Reading a nanobody interface on a SnoaL-like domain-containing protein

The target, a SnoaL-like domain-containing protein from Cyanophyceae: MDPSPLFVTPETKQETILDIAKRLIAAVEANNIEEYITYFAPDGAYKIANNPPIIGPQAIKDFALPIMGMFSKVSHDVHNMWQVDDNTVTVELDVTYFRKDGKVFKFPCLNIIRFQGNKVQEYQAFLDANPAFS

The starting nanobody: EVQLVESGGGVVQPGGSLRLSCVASRITYRLEMMAWYRQTPGNQRDWLATIFLGGLTSYADSVKGRFTVSRDNAKNTVYLQMNSLRPEDTALYYCRDMLRGYWGQGTLVTVSS

The two are predicted to dock like this:
Amino acid sequence: MDPSPLFVTPETKQETILDIAKRLIAAVEANNIEEYITYFAPDGAYKIANNPPIIGPQAIKDFALPIMGMFSKVSHDVHNMWQVDDNTVTVELDVTYFRKDGKVFKFPCLNIIRFQGNKVQEYQAFLDANPAFS
Amino acid sequence: EVQLVESGGGVVQPGGSLRLSCVASRITYRLEMMAWYRQTPGNQRDWLATIFLGGLTSYADSVKGRFTVSRDNAKNTVYLQMNSLRPEDTALYYCRDMLRGYWGQGTLVTVSS
Repeated sequence: MDPSPLFVTPETKQETILDIAKRLIAAVEANNIEEYITYFAPDGAYKIANNPPIIGPQAIKDFALPIMGMFSKVSHDVHNMWQVDDNTVTVELDVTYFRKDGKVFKFPCLNIIRFQGNKVQEYQAFLDANPAFS
Repeated sequence: EVQLVESGGGVVQPGGSLRLSCVASRITYRLEMMAWYRQTPGNQRDWLATIFLGGLTSYADSVKGRFTVSRDNAKNTVYLQMNSLRPEDTALYYCRDMLRGYWGQGTLVTVSS
């Protein structure tokens, strides 16, 4: 009698953290803040560069809303996406800010996304976007 | 560790104007991303306006064109100029540090004839 499989087969539609990271980026591209915050754990943190961490889905939404009002589009050109361990995805990209006054700003960015289960526990973005806000 | 103190609230007639102030307790405190909110009884606080470090601003549709947020870094103060006030603008007004999460105590604005 053959032993039972000890793992999920390739045909199973089981979501990986890499798949979740792709959907996070797609939600930002779609300007869908309501979907975006659903990926975060209740105490999940969002941290940009030197800023203090922003804790929880509602606080992340509160932070994002004024920013979304300044730009007609924020586009993400992903160069690489690596799953670097069981719970960590790293994303190398360029982010382009299309400000409503017509100015355009492009910055290199590295995201480190740490999961607990299928929820984001820490999303850390490394970039200097300050020129877009001056 | 830092306190935000709002002032300038009061009673005003419809169509009138008020200027609210929000002073941070430390001179070395950076007013990088500061916002104004308001709250009516039984409701959550509503975002109104934000000012960023570089002076750019963002407004909720409900106040756009009537309210102006500004900052005086020398006085460590953020302002909300409120024009063309309506009875529905009656609320407790708060300033907030959007990066650090601090709230002020609020200042009451009443718009009534």

The site centers on a target helix bearing Asp62, Phe63, Pro66, Ile67 and Met70, with Phe133 nearby. The binder meets it with all three CDR loops and part of its framework. Numbering runs sequentially along each chain, not by an antibody scheme. Every structure and binding verdict here is computed, not measured.

Each variant is built on and compared with the reference, the best design so far. Substitutions are always in the binder, and the residues they touch belong to the target.

1. Met33Ile, Gly54Ala and Arg100Tyr come together. Met33 rests on the target's Phe63 and Ile67, Gly54 grazes Phe133 and Ser134, and Arg100 brushes Pro52. Would this variant be predicted to bind less well than the reference? Result: Yes, far less well. It has no reliable placement, and no single substitution can be blamed.

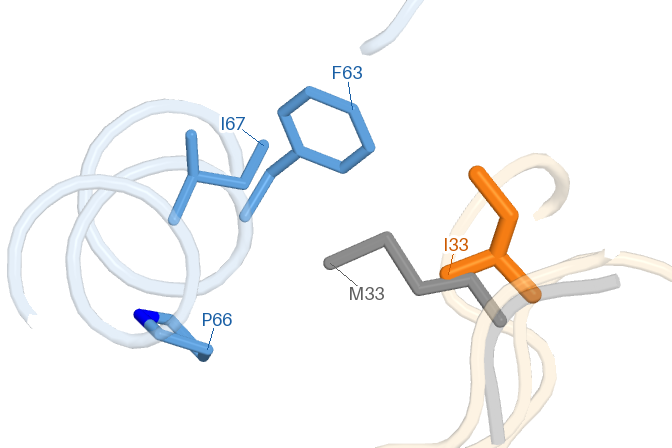
Met33Ile near target Phe63, Pro66 and Ile67, with the old side chain gray, the new one orange and target residues blue. Here and below, any dashes link polar atoms that lie close in one sampled model; some don't hold up in repeat predictions, and the text doesn't count them.

2. Glu32Leu replaces a CDR1 residue with no lasting target contact. What does it do to predicted affinity? Result: Lowers it sharply. The modelled placement becomes uncertain, which the contacts do not explain.

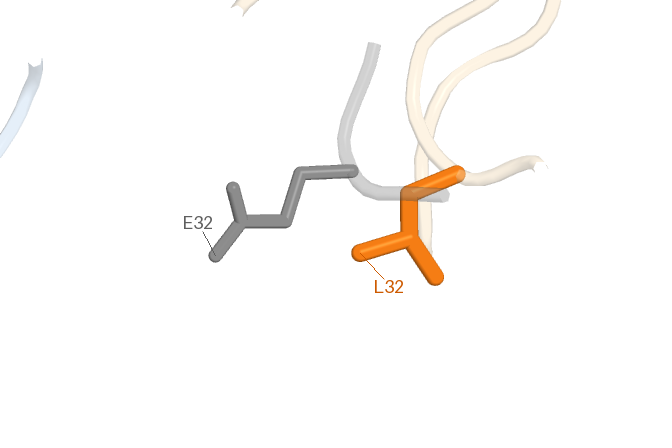
Glu32Leu, with no target residue close enough to draw.

3. Met33Leu is paired with Leu56Arg. Met33 lies on the target's Phe63 and Ile67, and Leu56 on Met70, Arg99, Phe133 and Ser134. Does the pair tend to improve or spoil predicted binding? Result: It spoils it badly, leaving no trustworthy pose. A positive charge beside target Arg99 may be repelled, though Met33Leu could also contribute.

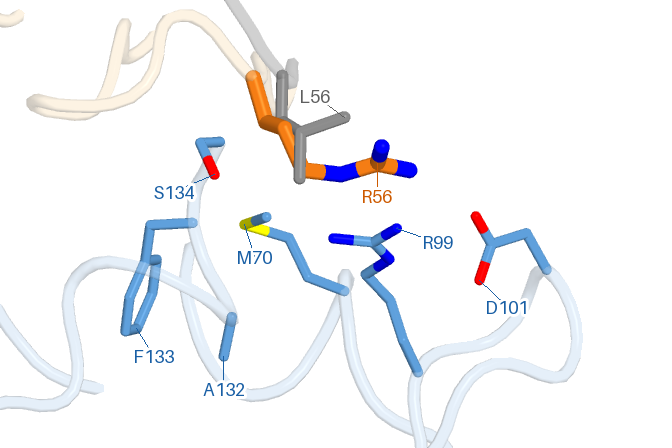
Leu56Arg beside target Met70, Arg99 and Asp101.

4. Leu56Phe alone alters that CDR2 contact with the target's Met70, Arg99, Phe133 and Ser134. If only predicted gains are worth pursuing, does it qualify? Result: It doesn't; predicted binding goes down. The pose is uncertain, perhaps because a rigid ring needs more room than this spot offers.

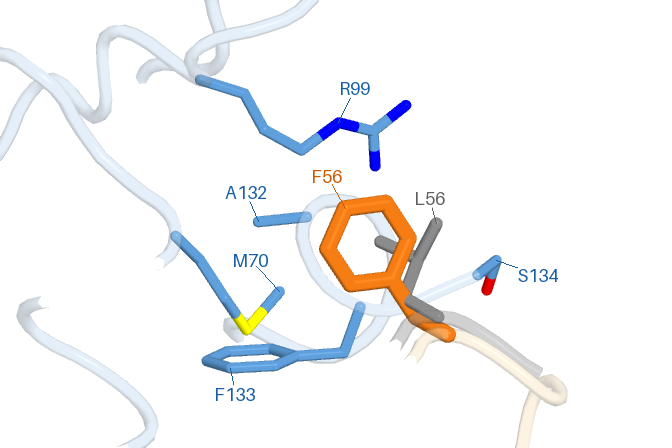
Leu56Phe beside target Met70, Arg99 and Phe133.

5. Met98Val shortens a CDR3 side chain lying against target Asp62. Is it predicted to strengthen or weaken binding? Result: To strengthen it greatly, and this variant becomes the reference. The binder shifts, placing Val98 on target Pro66. Framework Tyr37 now leans on Asp62 and hydrogen-bonds to its backbone, while framework Gln44 bonds to target Gln58. Binder Met33 leaves Phe63, and binder Phe52 leaves Pro66 and Ile67. The compact valine probably lets the framework settle against the helix.

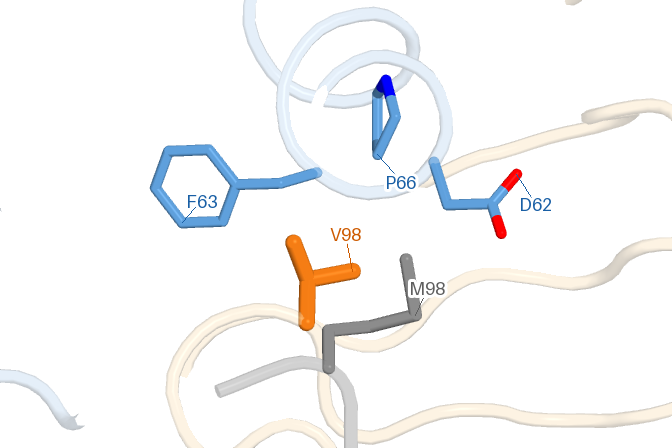
Met98Val near target Asp62, Phe63 and Pro66.

6. Thr50Ile changes a CDR2 residue nestled against the target's Pro66 and Met70. Would the variant be expected to bind less well than the reference? Result: Yes, less well. Ile50 keeps Pro66 but loses Met70. Binder Tyr37 no longer packs against Asp62, and binder Gln44 parts from target Gln58. The added bulk may nudge the framework away.

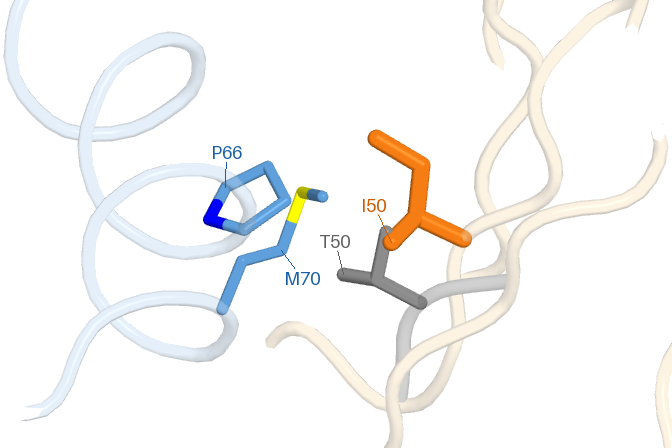
Thr50Ile beside target Pro66 and Met70.

7. Gly54Ser, Thr57Phe and Ser58Leu all lie in CDR2. Gly54 has no regular partner, Thr57 skims target Met70, and Ser58 sits on Gly69, hydrogen-bonding to its backbone. What do they do to predicted affinity? Result: Lower it steeply, with no dependable pose. Leucine cannot make serine's side-chain bond, one possible cause among several.

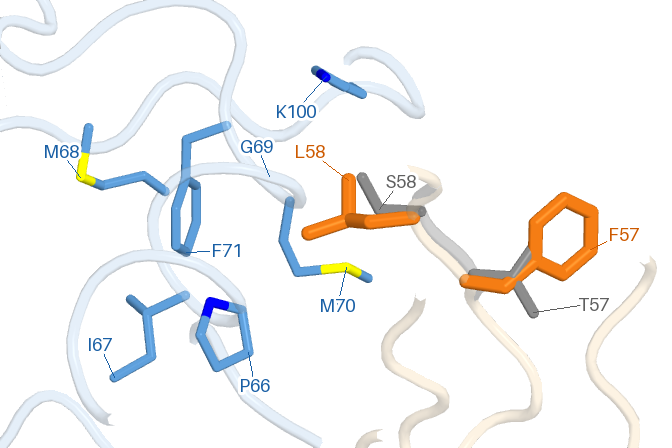
Ser58Leu and Thr57Phe, overlaid on the reference pose near target Gly69 and Met70.

8. Thr50Ile returns with Ser58Ile, replacing contacts with the target's Pro66 and Met70 and the bond to Gly69. Does the pair improve or spoil modelled binding? Result: It spoils it severely, and the placement is unreliable. The drop exceeds that of Thr50Ile alone, suggesting that isoleucine fits poorly against the Gly69 backbone.

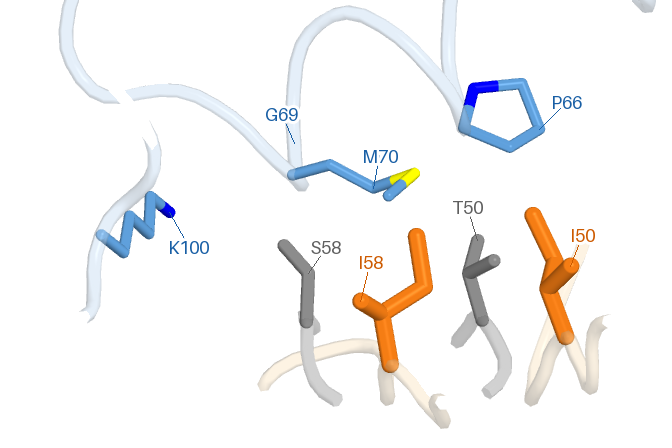
Ser58Ile and Thr50Ile near target Pro66, Gly69 and Met70.

9. Ala35Phe, Val98Pro and Leu99Val are combined. Ala35 grazes target Pro66, Val98 presses on it, and Leu99 just reaches Asn51. Does this variant earn a place on a budget reserved for predicted gains? Result: It doesn't; predicted binding plunges. No convincing pose emerges. The ring might crowd the helix, or proline might distort CDR3.

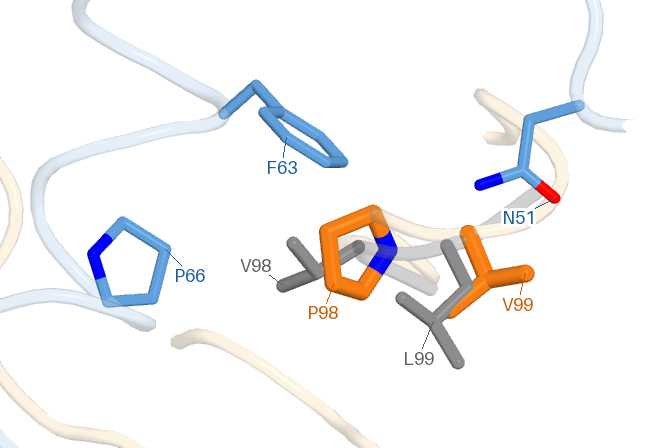
Leu99Val and Val98Pro, overlaid on the reference pose near target Asn51, Phe63 and Pro66.

10. Leu31Ser changes a residue with no stable target contact, while Val98Phe enlarges one resting on target Pro66. Is the pair predicted to strengthen or weaken binding? Result: To weaken it greatly, leaving the pose in doubt. Bulk at binder position 98 may undo the fit valine allows, though its effect is not isolated.

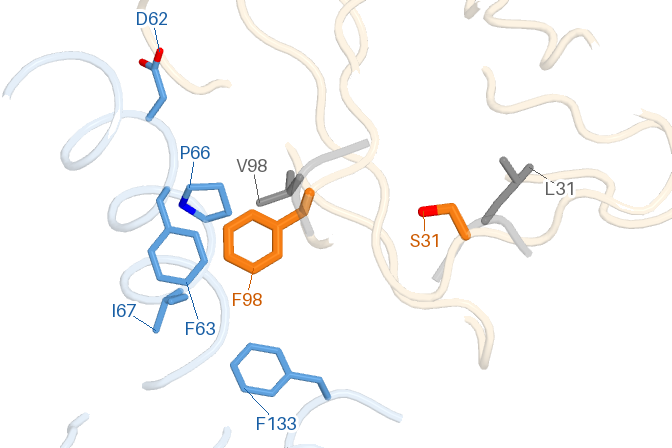
Val98Phe and Leu31Ser, with target Asp62, Phe63 and Pro66.

11. Ser58Ile, Arg96Val and Val98Leu come next. Ser58 and Arg96 hydrogen-bond to the target backbone at Gly69 and Asp62 respectively, and Val98 touches Pro66. Would predicted binding be poorer than the reference's? Result: Yes, far poorer, with no secure placement. Stripping out hydrogen-bonding side chains plausibly contributes.

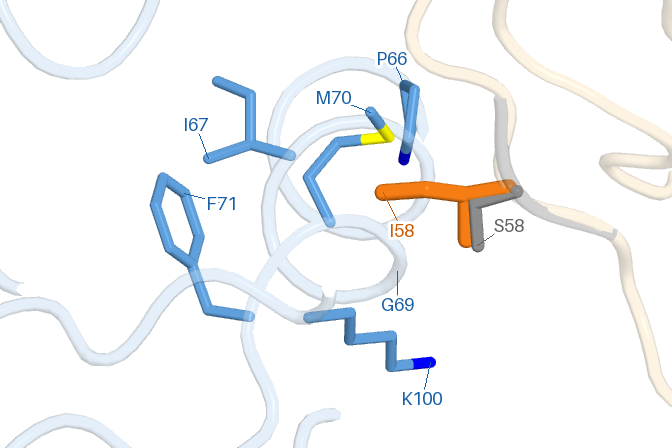
Ser58Ile, overlaid on the reference pose near target Gly69 and Met70.

12. Thr50Arg, Phe52Tyr and Leu99Val are made together. Thr50 meets the target's Pro66 and Met70, Phe52 meets Met70 and Phe133, and Leu99 brushes Asn51. What happens to expected affinity? Result: It falls a long way, and the pose is unresolved. A long, charged arginine seems ill suited to this nonpolar patch, but the other substitutions may share the blame.

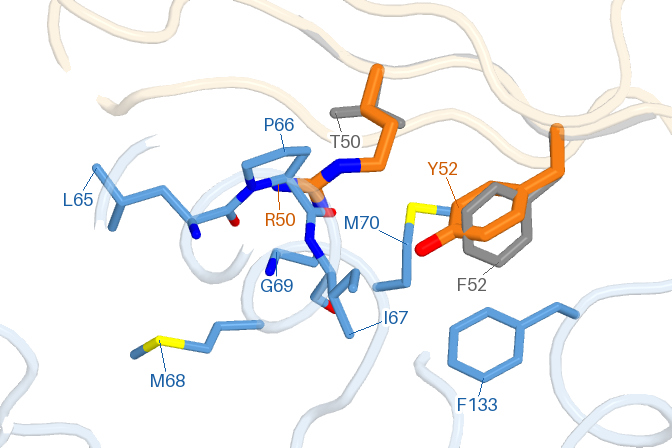
Phe52Tyr and Thr50Arg, overlaid on the reference pose near target Pro66, Met70 and Phe133.

13. Ser58Asn exchanges the serine bonded to target Gly69 for another polar residue. Does it tend to improve or spoil predicted binding? Result: It spoils it badly. Asn58 still touches Gly69, but the hydrogen bond is gone. Polarity alone seems insufficient; serine's small size and short reach probably matter.

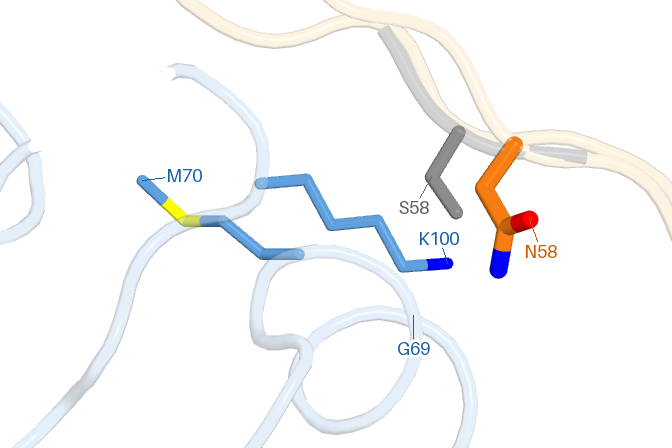
Ser58Asn beside target Gly69 and Met70.

14. Ser58Met, Arg96Glu and Leu99Ser replace the residues bonded to the target's Gly69 and Asp62 and the one grazing Asn51. With funds only for predicted improvements, does this variant qualify? Result: It doesn't; predicted binding drops heavily. No credible pose is found. Glutamate may be repelled by Asp62, adding to the likely cost of losing the serine.

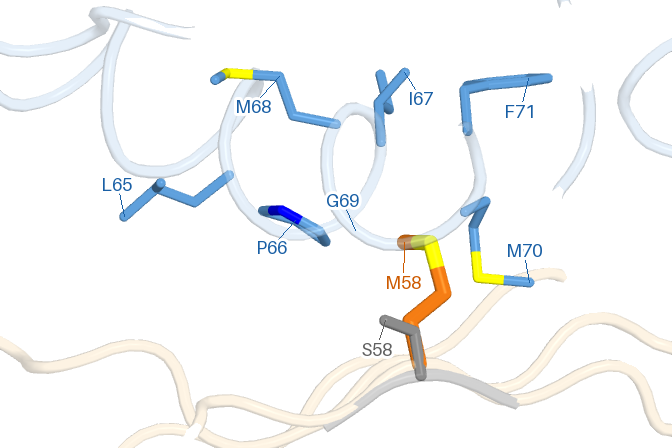
Ser58Met, overlaid on the reference pose near target Pro66, Gly69 and Met70.

15. Leu56Val accompanies Leu99Lys. Binder Leu56 now lies on the target's Met70, Arg99 and Asp101, while binder Leu99 skims Asn51. Is the pair predicted to strengthen or weaken binding? Result: To weaken it. Lys99 settles against Asn51, but Val56 retains only Met70. Valine may give up reach without offering a polar bond in exchange, though lysine could also be responsible.

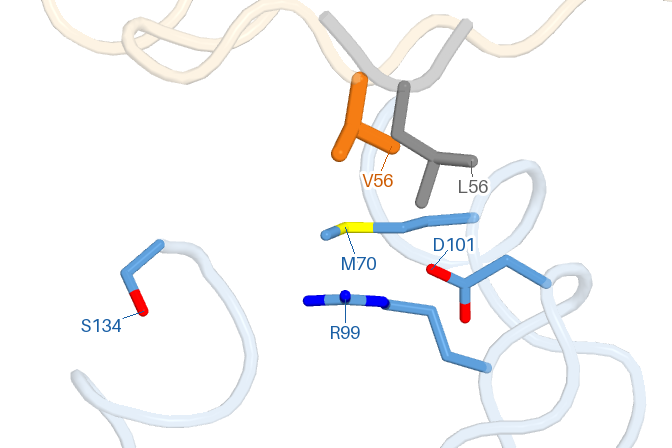
Leu56Val near target Met70, Arg99 and Asp101.

16. Phe52Ile is paired with Leu99Phe. Phe52 rests on the target's Met70 and Phe133, and Leu99 has only its light touch on Asn51. Would the variant be predicted to bind less well? Result: No, far better, and both substitutions enter the reference. Ile52 keeps the same partners, while Phe99 reaches the target's Phe63, Ile67 and Phe133. The ring plausibly fills a hydrophobic gap, although neither substitution is tested alone.

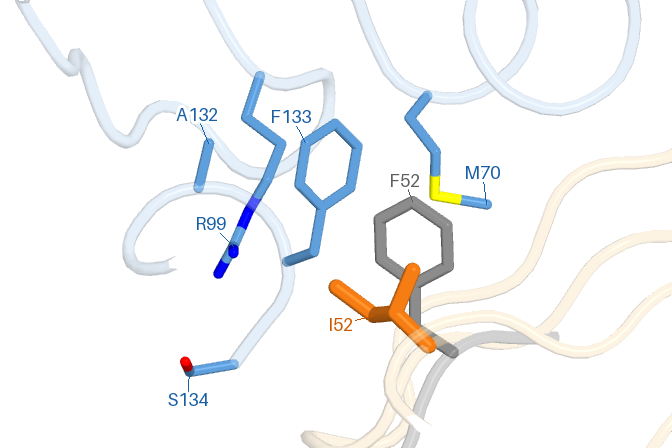
Phe52Ile beside target Met70 and Phe133.

17. Val98Thr swaps a methyl for a hydroxyl on a residue now touching the target's Phe63 and Pro66. What does it do to predicted affinity? Result: Lowers it. The pose moves, and Thr98 keeps only Phe63. Binder Tyr37 loses Asp62 and binder Met33 trades Phe133 for Phe63, while binder Leu56 gains Phe71 and binder Ser58 bonds to the Pro66 backbone. Since threonine nearly matches valine in shape, this spot seems to prefer a nonpolar surface.

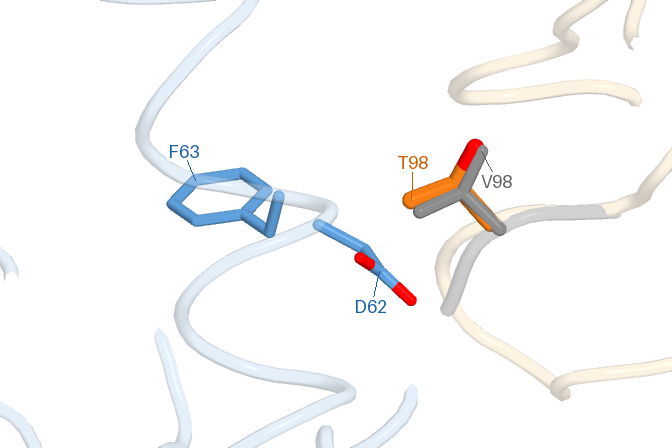
Val98Thr near target Asp62 and Phe63, with the old binder laid onto the new pose.

18. Leu31Pro, Glu32Leu and Leu56Asn are combined. Leu31 has no consistent partner, Glu32 now grazes the target's Asn130 and Phe133, and Leu56 lies on Met70, Arg99 and Asp101. Do they improve or spoil predicted binding? Result: They improve it, and all are carried forward. Pro31 stays clear, Leu32 rests on Asn130 and Phe133, and Asn56 keeps Met70 while hydrogen-bonding to Asp101. Binder Gly54 gains a backbone bond with Phe133, and binder Phe99 adds Asn51. Credit cannot be divided, but Glu32Leu fares badly alone in the starting design, so its value probably depends on its surroundings.

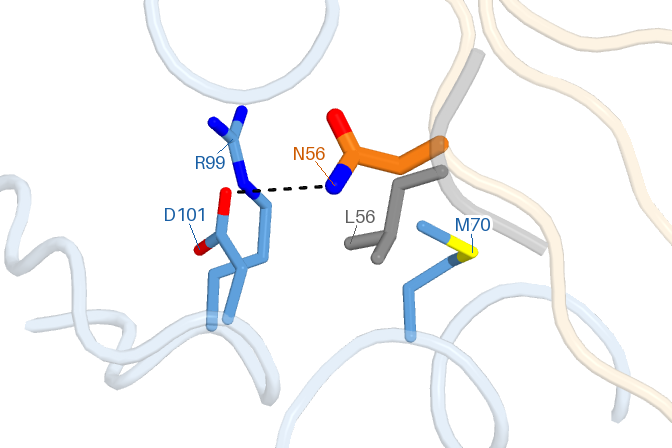
Leu56Asn beside target Met70, Arg99 and Asp101.

The best design overall carries Leu31Pro, Glu32Leu, Phe52Ile, Leu56Asn, Met98Val and Leu99Phe. It is predicted to bind far better than the start, with a confidently modelled interface.

Its sequence: EVQLVESGGGVVQPGGSLRLSCVASRITYRPLMMAWYRQTPGNQRDWLATIILGGNTSYADSVKGRFTVSRDNAKNTVYLQMNSLRPEDTALYYCRDVFRGYWGQGTLVTVSS

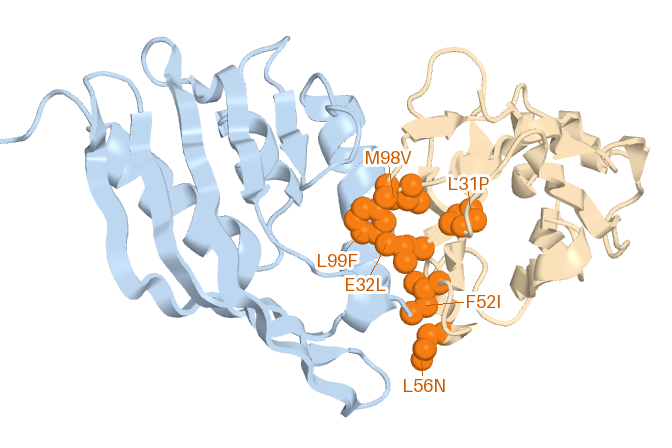
The whole final complex, target pale blue and binder pale orange, with side chains that differ from the start as orange spheres.

For this target, the predictions favor nonpolar cover over Phe63, Pro66, Ile67, Met70 and Phe133. In the binder, that means a compact valine at 98 and a small threonine at 50, supported by Met33 and Trp47. Phe99, Ile52 and Leu32 extend the cover, though their gains come only in combinations.

Around that patch, the predictions favor well-placed hydrogen bonds: binder Tyr37 and Arg96 to the Asp62 backbone, Gln44 to target Gln58, Asn56 to Asp101, and the backbone of Leu53 and Gly54 to Phe133. Binder position 58 does best as serine, close against target Gly69, even though the final model shows only packing there.

The predictions discourage enlarging binder positions 50 and 58, a long or polar side chain at 98, and an aromatic ring at 56. Arginine at 56 and replacements for Arg96 also look risky, although they appear only alongside other substitutions.